Mutating a minibinder against an Oceanithermus LysM protein

The target was a LysM peptidoglycan-binding domain-containing protein from Oceanithermus sp., possibly represented here by only part of its chain.

Target sequence: MKTFALGVLLVLGGALAGSYRVQPGDTLWRIAVSHDVDLTVLLLLNPEAAGGLKAGTELRLPERHRVAKGETLWRIARRYGTDVATLKRLNGLQSDALAVGQELWVPPAPAASASLCRPLRRFR

Starting binder, 73 residues: DFLPGESFREHRRRVRREEKRQMRRFLRTLAELMLEKGYTKAETVDSQLSILEKDGFADDEMKRFVRELVAAM

The predicted pose of the binder on its target:
């Protein structure tokens, strides 16, 4: 009983697309499994986790994107607010070539974070 | 799943090989990020490896691999 009840509670802590708030006792591995995302991609999107996962931190969860006919990495990068180099790193791509129907890991839509741009611009 | 004509032993061996390869990719990425961000103190490295071991992910060989990779980079 204890294991099933605990497991259900942890699984029901599922994330909305985009982010997940780290709970006490979480590990990167368990978060990746519970959200069905690649562990290495999760780490690459949240490089601070390399120093230790901290409860209360918001993790960016990768999303899947299926390549449509005529799409390029450049157009996909613009759609998800990233760049081609990042997409290639997340997916281990050696070239820009894509196949229709290929699934890619992509970052969630960028958080409109004033901390990245506006506070620094104001203080500069 | 099984490949055509693959025995149970051949399947388990292939799956374990693939799991090790995926784990090595993850551990290499982890070590690279720890170096980039300056998380290279032994306590921090041991803490990360302890968490991975608790989840059944790293054994002593993999823990040594990460320590040596961080120390060498």
């Amino acid at each position: 009983m204890k294991t099933f009840a605990l497991g259900v509670l942890l699984v029901l802590g599922g994330a909305l697309a985009g982010s997940y708030r780290v709970q006490p006792g979480d590990t990167l591995w368990r978060i990746a499994v519970s959200h069905d995302v690649d562990l290495t991609v999760l780490l690459l999107l949240n490089p601070e986790a390399a120093g230790g996962l901290k409860a209360g931190t918001e993790l960016r969860l990768p999303e899947r994107h299926r390549v449509a006919k005529g799409e390029t990495l450049w157009r996909i990068a613009r759609r998800y607010g990233t760049d081609v180099a990042t997409l290639k790193r997340l997916n281990g791509l050696q070239s820009d070539a894509l196949a229709v129907g290929q699934e890619l890991w992509v970052p969630p839509a960028p958080a409109a974070s004033a901390s990245l741009c506006r506070p620094l611009r104001r203080f500069r | 799943d099984f490949l055509p004509g693959e025995s149970f032993r051949e399947h388990r061996r292939r799956v374990r090989r693939e799991e090790k390869r995926q784990m090595r990719r993850f551990l290499r990425t982890l070590a690279e990020l720890m170096l980039e961000k300056g998380y290279t103190k032994a306590e921090t490295v041991d803490s990360q490896l302890s968490i991975l071991e608790k989840d059944g992910f790293a054994d002593d060989e993999m823990k040594r691999f990460v320590r040596e990779l961080v120390a060498a980079m």

The site on the target was largely helical, with a hydrophobic patch of Leu39, Leu43 and Leu44 around Thr40. It also took in Thr27, Trp29 and Arg30, and a stretch running from Pro47 into a loop at Ala50 and Gly51. The binder's first helix initially laid Phe26, Thr29, Leu30 and Leu33 against the patch, while its second helix reached target Thr27 and Arg30. All structures and binding outcomes here were computed, and none was checked by experiment. Below, residues belong to the binder unless assigned to the target.

The first step, p.Phe26Glu/p.Gln48Lys, replaced a ring resting on target Leu39 and Leu43 and a second-helix glutamine hydrogen-bonded to the backbone of target Ala49 and Ala50. The modelled interface deteriorated sharply from that of the starting design, which remained the incumbent, or best design so far. No reliable pose emerged. Placing a carboxylate against leucines was probably costly, although either mutation could have been responsible.

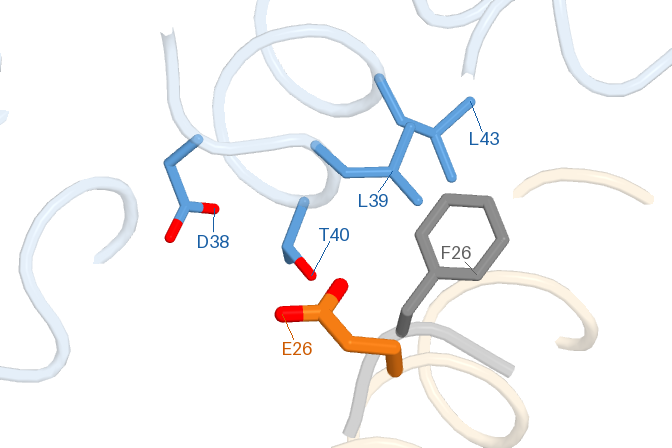
The p.Phe26Glu variant is overlaid on the earlier pose, with the old side chain gray, the new one orange, and target Asp38, Leu39, Thr40 and Leu43 blue. Dashes in these pictures mark polar contacts in a single prediction; a bond that most other predictions lack is treated as absent in the text.

Next, p.Ala42Lys altered a second-helix position with no lasting target contact. It was strongly favored by the calculation, and the variant became the incumbent. Lys42 also stayed off the target, but Arg25 gained a hydrogen bond to the backbone of target Leu90, and Tyr39 met target Glu48. The effect was presumably indirect.

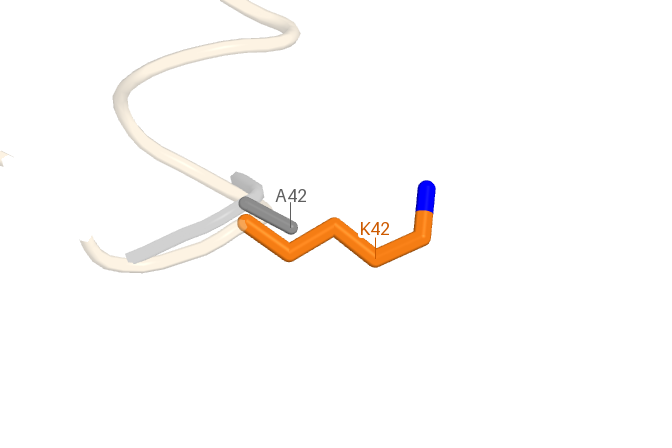
The p.Ala42Lys site is shown, with no target residue near enough to draw.

In p.Glu36Lys, the charge was reversed on a first-helix residue that by then only grazed target Arg89. The mutation was predicted to be neutral and was not kept. Lys36 found no regular partner, suggesting that this edge contributed little.

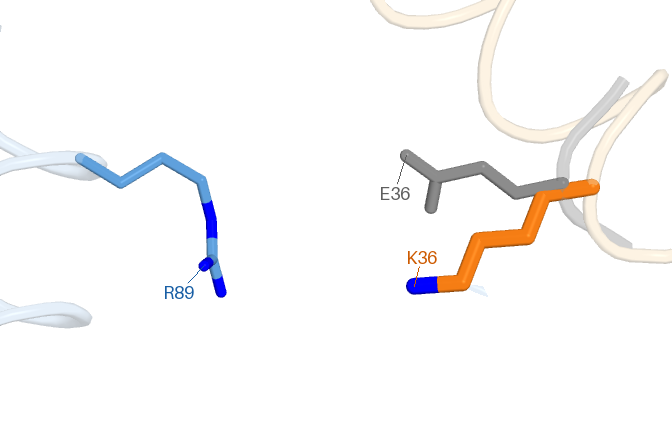
The p.Glu36Lys site is shown beside target Arg89.

The mutation p.Val70Ile enlarged a third-helix residue lying away from the target. The variant was predicted to bind much more weakly. Ile70 made no steady target contact either, but the backbone hydrogen bond from Phe26 to target Thr40 disappeared. The extra bulk may have disturbed the binder's own packing.

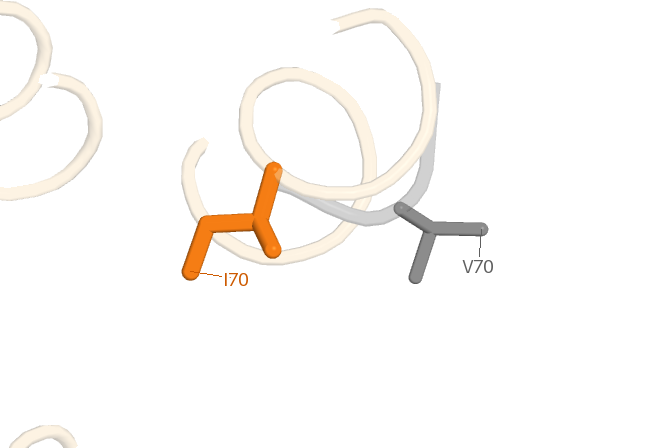
The p.Val70Ile site is shown with the old binder overlaid on the new pose and no target residue nearby.

With p.Phe26Met, a flexible chain replaced the first-helix ring that touched target Leu39 and Leu43. This was predicted to be strongly deleterious. Met26 reached only target Leu39 and lacked the backbone bond to target Thr40, although Gln48 gained contact with target Ala50. Hydrophobicity alone apparently could not replace the broad, rigid ring.

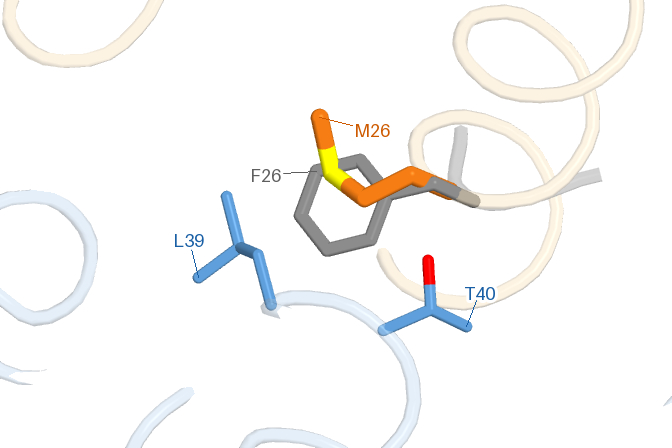
The p.Phe26Met site is shown with target Leu39 and Thr40, the old binder overlaid on the new pose.

The same leucine-facing ring became an amide in p.Phe26Gln. The modelled interface deteriorated greatly. Gln26 retained only target Leu39, and Arg25 let go of target Thr40 and Leu90. Gains elsewhere, including a salt bridge from Asp55 to target Arg30, did not compensate, probably because glutamine covered the nonpolar patch poorly.

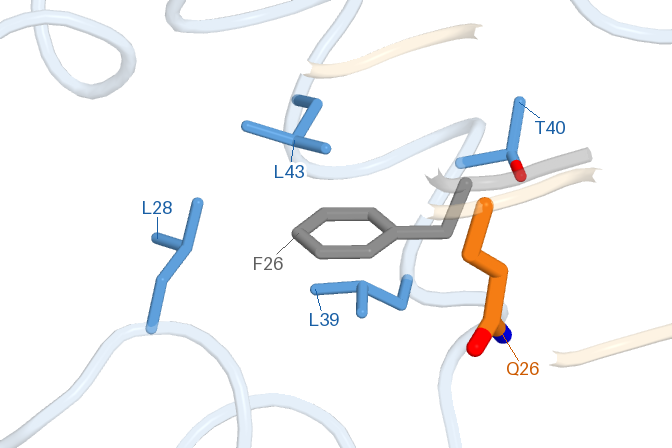
The p.Phe26Gln site is shown with target Leu28, Leu39, Thr40 and Leu43.

In the second helix, p.Ile51Met changed a residue lying against target Thr27. The variant was predicted to bind worse. Met51 touched the same threonine, so the contacts did not explain the decline.

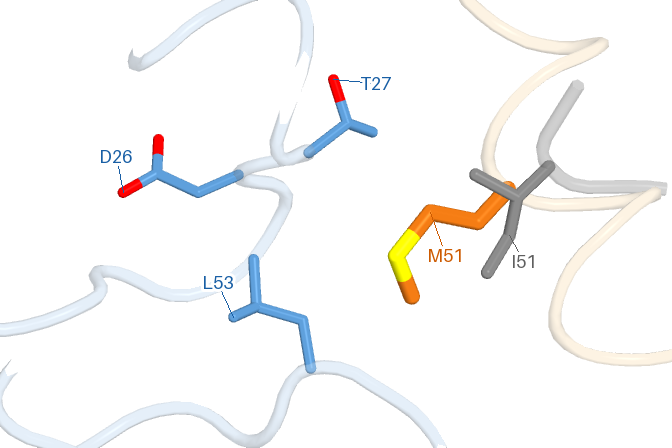
The p.Ile51Met site is shown with target Asp26, Thr27 and Leu53.

The step p.Leu30Asn/p.Asp46Glu replaced a first-helix leucine touching target Leu43 and Ala50, and a second-helix aspartate outside the interface. Predicted to bind far more tightly, this variant became the incumbent, with Lys42 retained. Asn30 gave up target Leu43, kept target Ala50 and hydrogen-bonded to the backbone of target Gly51, while Glu46 stayed unengaged. Glu19, Leu33 and Met34 gained contacts with target Trp29, Ala50 and Gly51, respectively, as contacts of Arg25, Lys37 and Tyr39 with target Leu90, Pro47 and Glu48 lapsed. A short amide plausibly suited the exposed backbone of the glycine, but the two mutations were never separated.

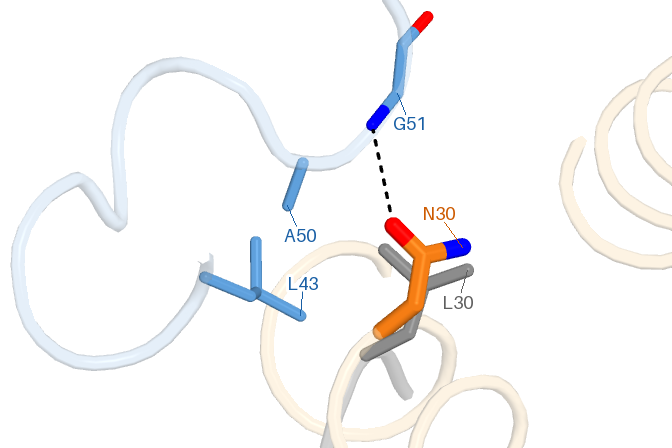
The p.Leu30Asn site is shown with target Leu43, Ala50 and Gly51.

Then came p.Arg25Leu/p.Lys54Arg. Arg25 now formed a salt bridge with target Asp38, while Lys54 touched target Thr27 and bonded through its backbone to target Arg30. Predicted binding hardly changed, and the incumbent stood. Leu25 merely brushed target Thr40, whereas Arg54 kept the lysine's contacts and added a hydrogen bond to the backbone of target Asp26. The effects may have been small or may have cancelled.

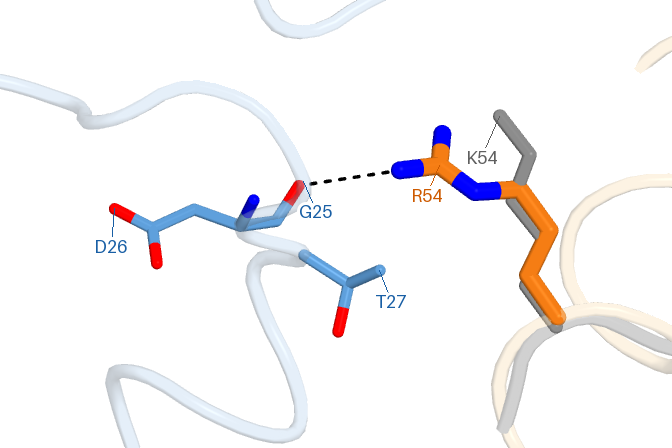
The p.Lys54Arg site is shown with target Gly25, Asp26 and Thr27.

The pair p.Glu19Lys/p.Tyr39Leu altered a first-helix residue resting on target Trp29 and a loop residue skimming target Gly51. The calculation showed no preference, and neither mutation was retained. Lys19 still met the tryptophan, suggesting that charge mattered little there, and Leu39 had no lasting contact. Asn30 reached target Leu43, while Lys37 lost its bond to target Glu48 and Lys54 its contact with target Thr27.

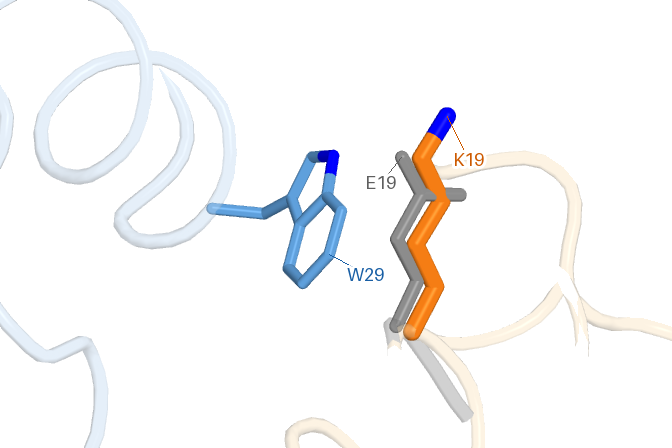
The p.Glu19Lys site is shown beside target Trp29.

In p.Leu33Ile, an isomer replaced the first-helix leucine touching target Leu43, Pro47 and Ala50. The exchange was predicted to be neutral and was set aside. Ile33 kept the same partners, so either shape seemed to fit, although Asn30 lost contact with target Ala50 and Lys37 its bond to target Glu48.

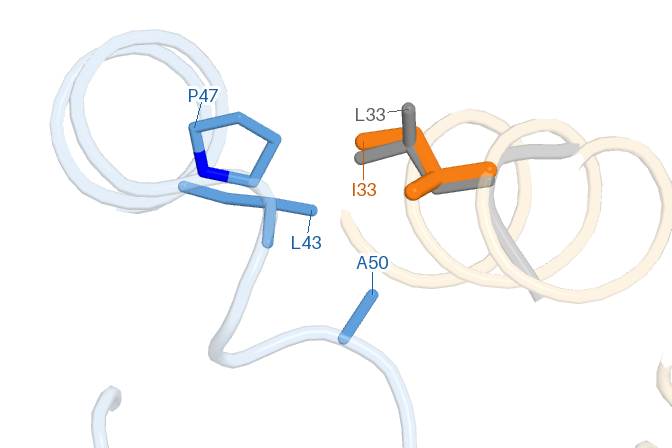
The p.Leu33Ile site is shown with target Leu43, Pro47 and Ala50.

One helical turn away, p.Thr29Val removed the hydroxyl from a residue nestled against target Thr40, Leu43 and Leu44. The modelled interface was about as good as before, leaving the incumbent in place. Val29 preserved those contacts, implying that compact shape counted for more than the hydroxyl.

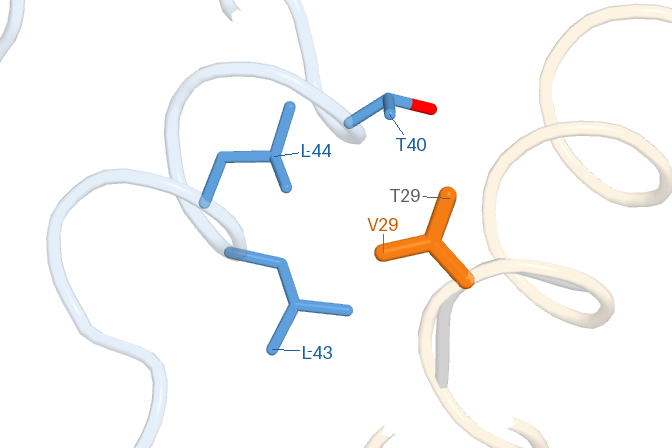
The p.Thr29Val site is shown with target Thr40, Leu43 and Leu44.

The step p.Asp1Met/p.Phe57Thr changed the unengaged amino terminus and a loop phenylalanine lying against target Trp29. It was disfavored by the calculation. Neither new residue held a target contact. Loss of aromatic packing was the likelier cause, though it was not tested alone.

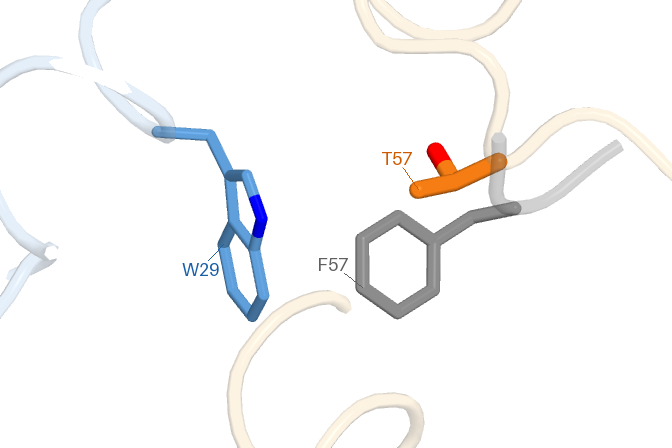
The p.Phe57Thr site is shown beside target Trp29.

Near the end of the first helix, p.Lys37Ile replaced a lysine hydrogen-bonded to the backbone of target Glu48 and Ala50. The variant was predicted to bind far worse and could not be placed with confidence. An isoleucine side chain cannot donate hydrogen bonds, so an anchor on the target loop was probably lost.

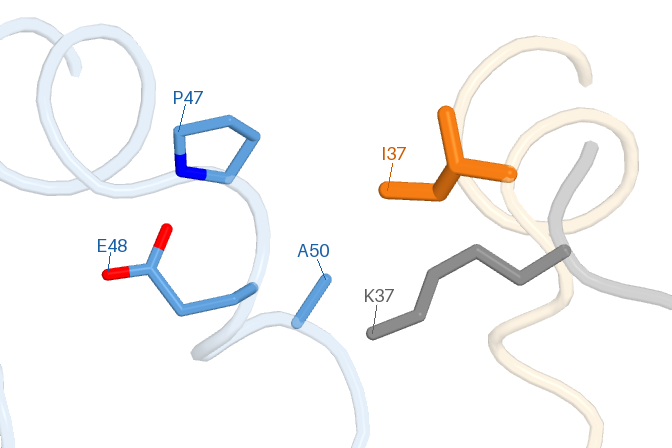
The p.Lys37Ile variant is overlaid on the earlier pose, with target Pro47, Glu48 and Ala50.

With p.Thr29Phe/p.Asn30Met, larger nonpolar residues replaced the threonine on target Thr40, Leu43 and Leu44 and the asparagine on target Ala50 and Gly51. The combination was predicted to be severely deleterious. No dependable pose remained to inspect. Crowding at position 29, loss of the amide's hydrogen bond, or both could have been to blame.

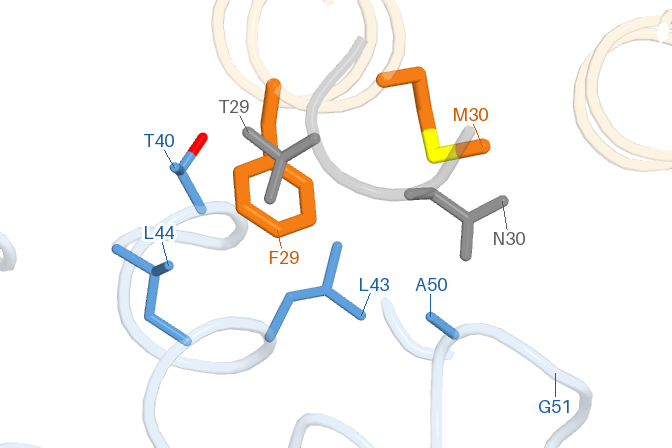
The p.Thr29Phe/p.Asn30Met sites are shown with target Thr40, Leu43, Leu44, Ala50 and Gly51.

The mutation p.Arg25Tyr exchanged the arginine paired with target Asp38 for an aromatic residue. Predicted binding was essentially unchanged, and the incumbent was kept. Tyr25 leaned on target Thr40 instead, suggesting that the salt bridge was replaceable.

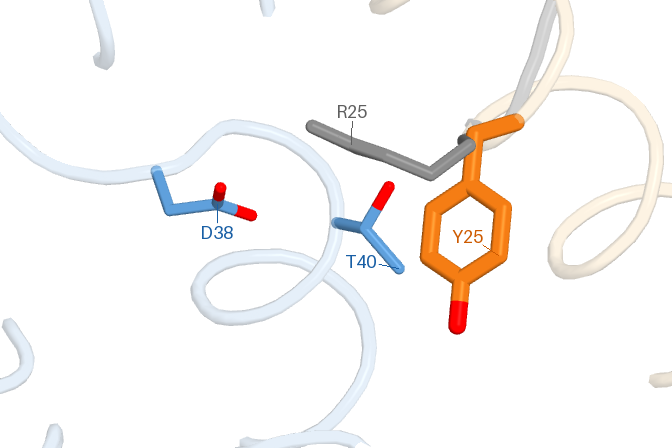
The p.Arg25Tyr site is shown with target Asp38 and Thr40.

The best design overall carried p.Leu30Asn/p.Ala42Lys/p.Asp46Glu. Its interface was modelled with confidence, and it was predicted to bind far better than the starting binder.

Final sequence: DFLPGESFREHRRRVRREEKRQMRRFLRTNAELMLEKGYTKKETVESQLSILEKDGFADDEMKRFVRELVAAM

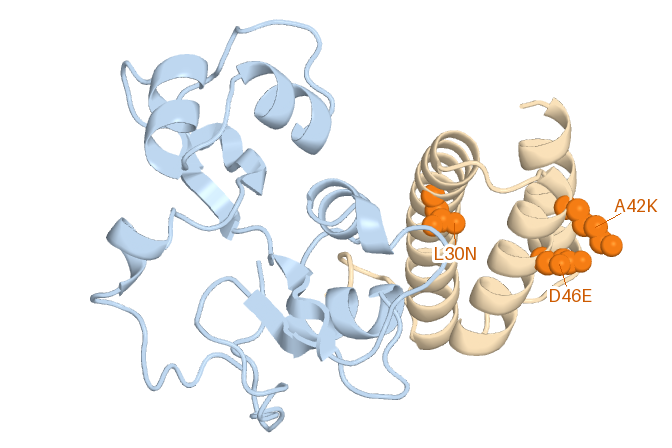
The whole final complex is shown with the target pale blue, the binder pale orange and the side chains that differ from the start as orange spheres.

The predictions favored a first helix that covered the target's leucine patch and offered hydrogen bonds to the backbone around target Ala50. That meant phenylalanine at 26, compact threonine or valine at 29, leucine or isoleucine at 33, and lysine at 37. Asn30 was favored together with Glu46, and Lys42 helped without a direct contact. Near target Thr27 and Trp29, the calculation preferred isoleucine to methionine at 51 and probably a ring at 57, while positions 19, 25 and 36 appeared tolerant. It argued against flexible or polar replacements for Phe26, isoleucine at 37, bulky nonpolar residues at 29 and 30 together, and even the small enlargement of Val70 away from the interface.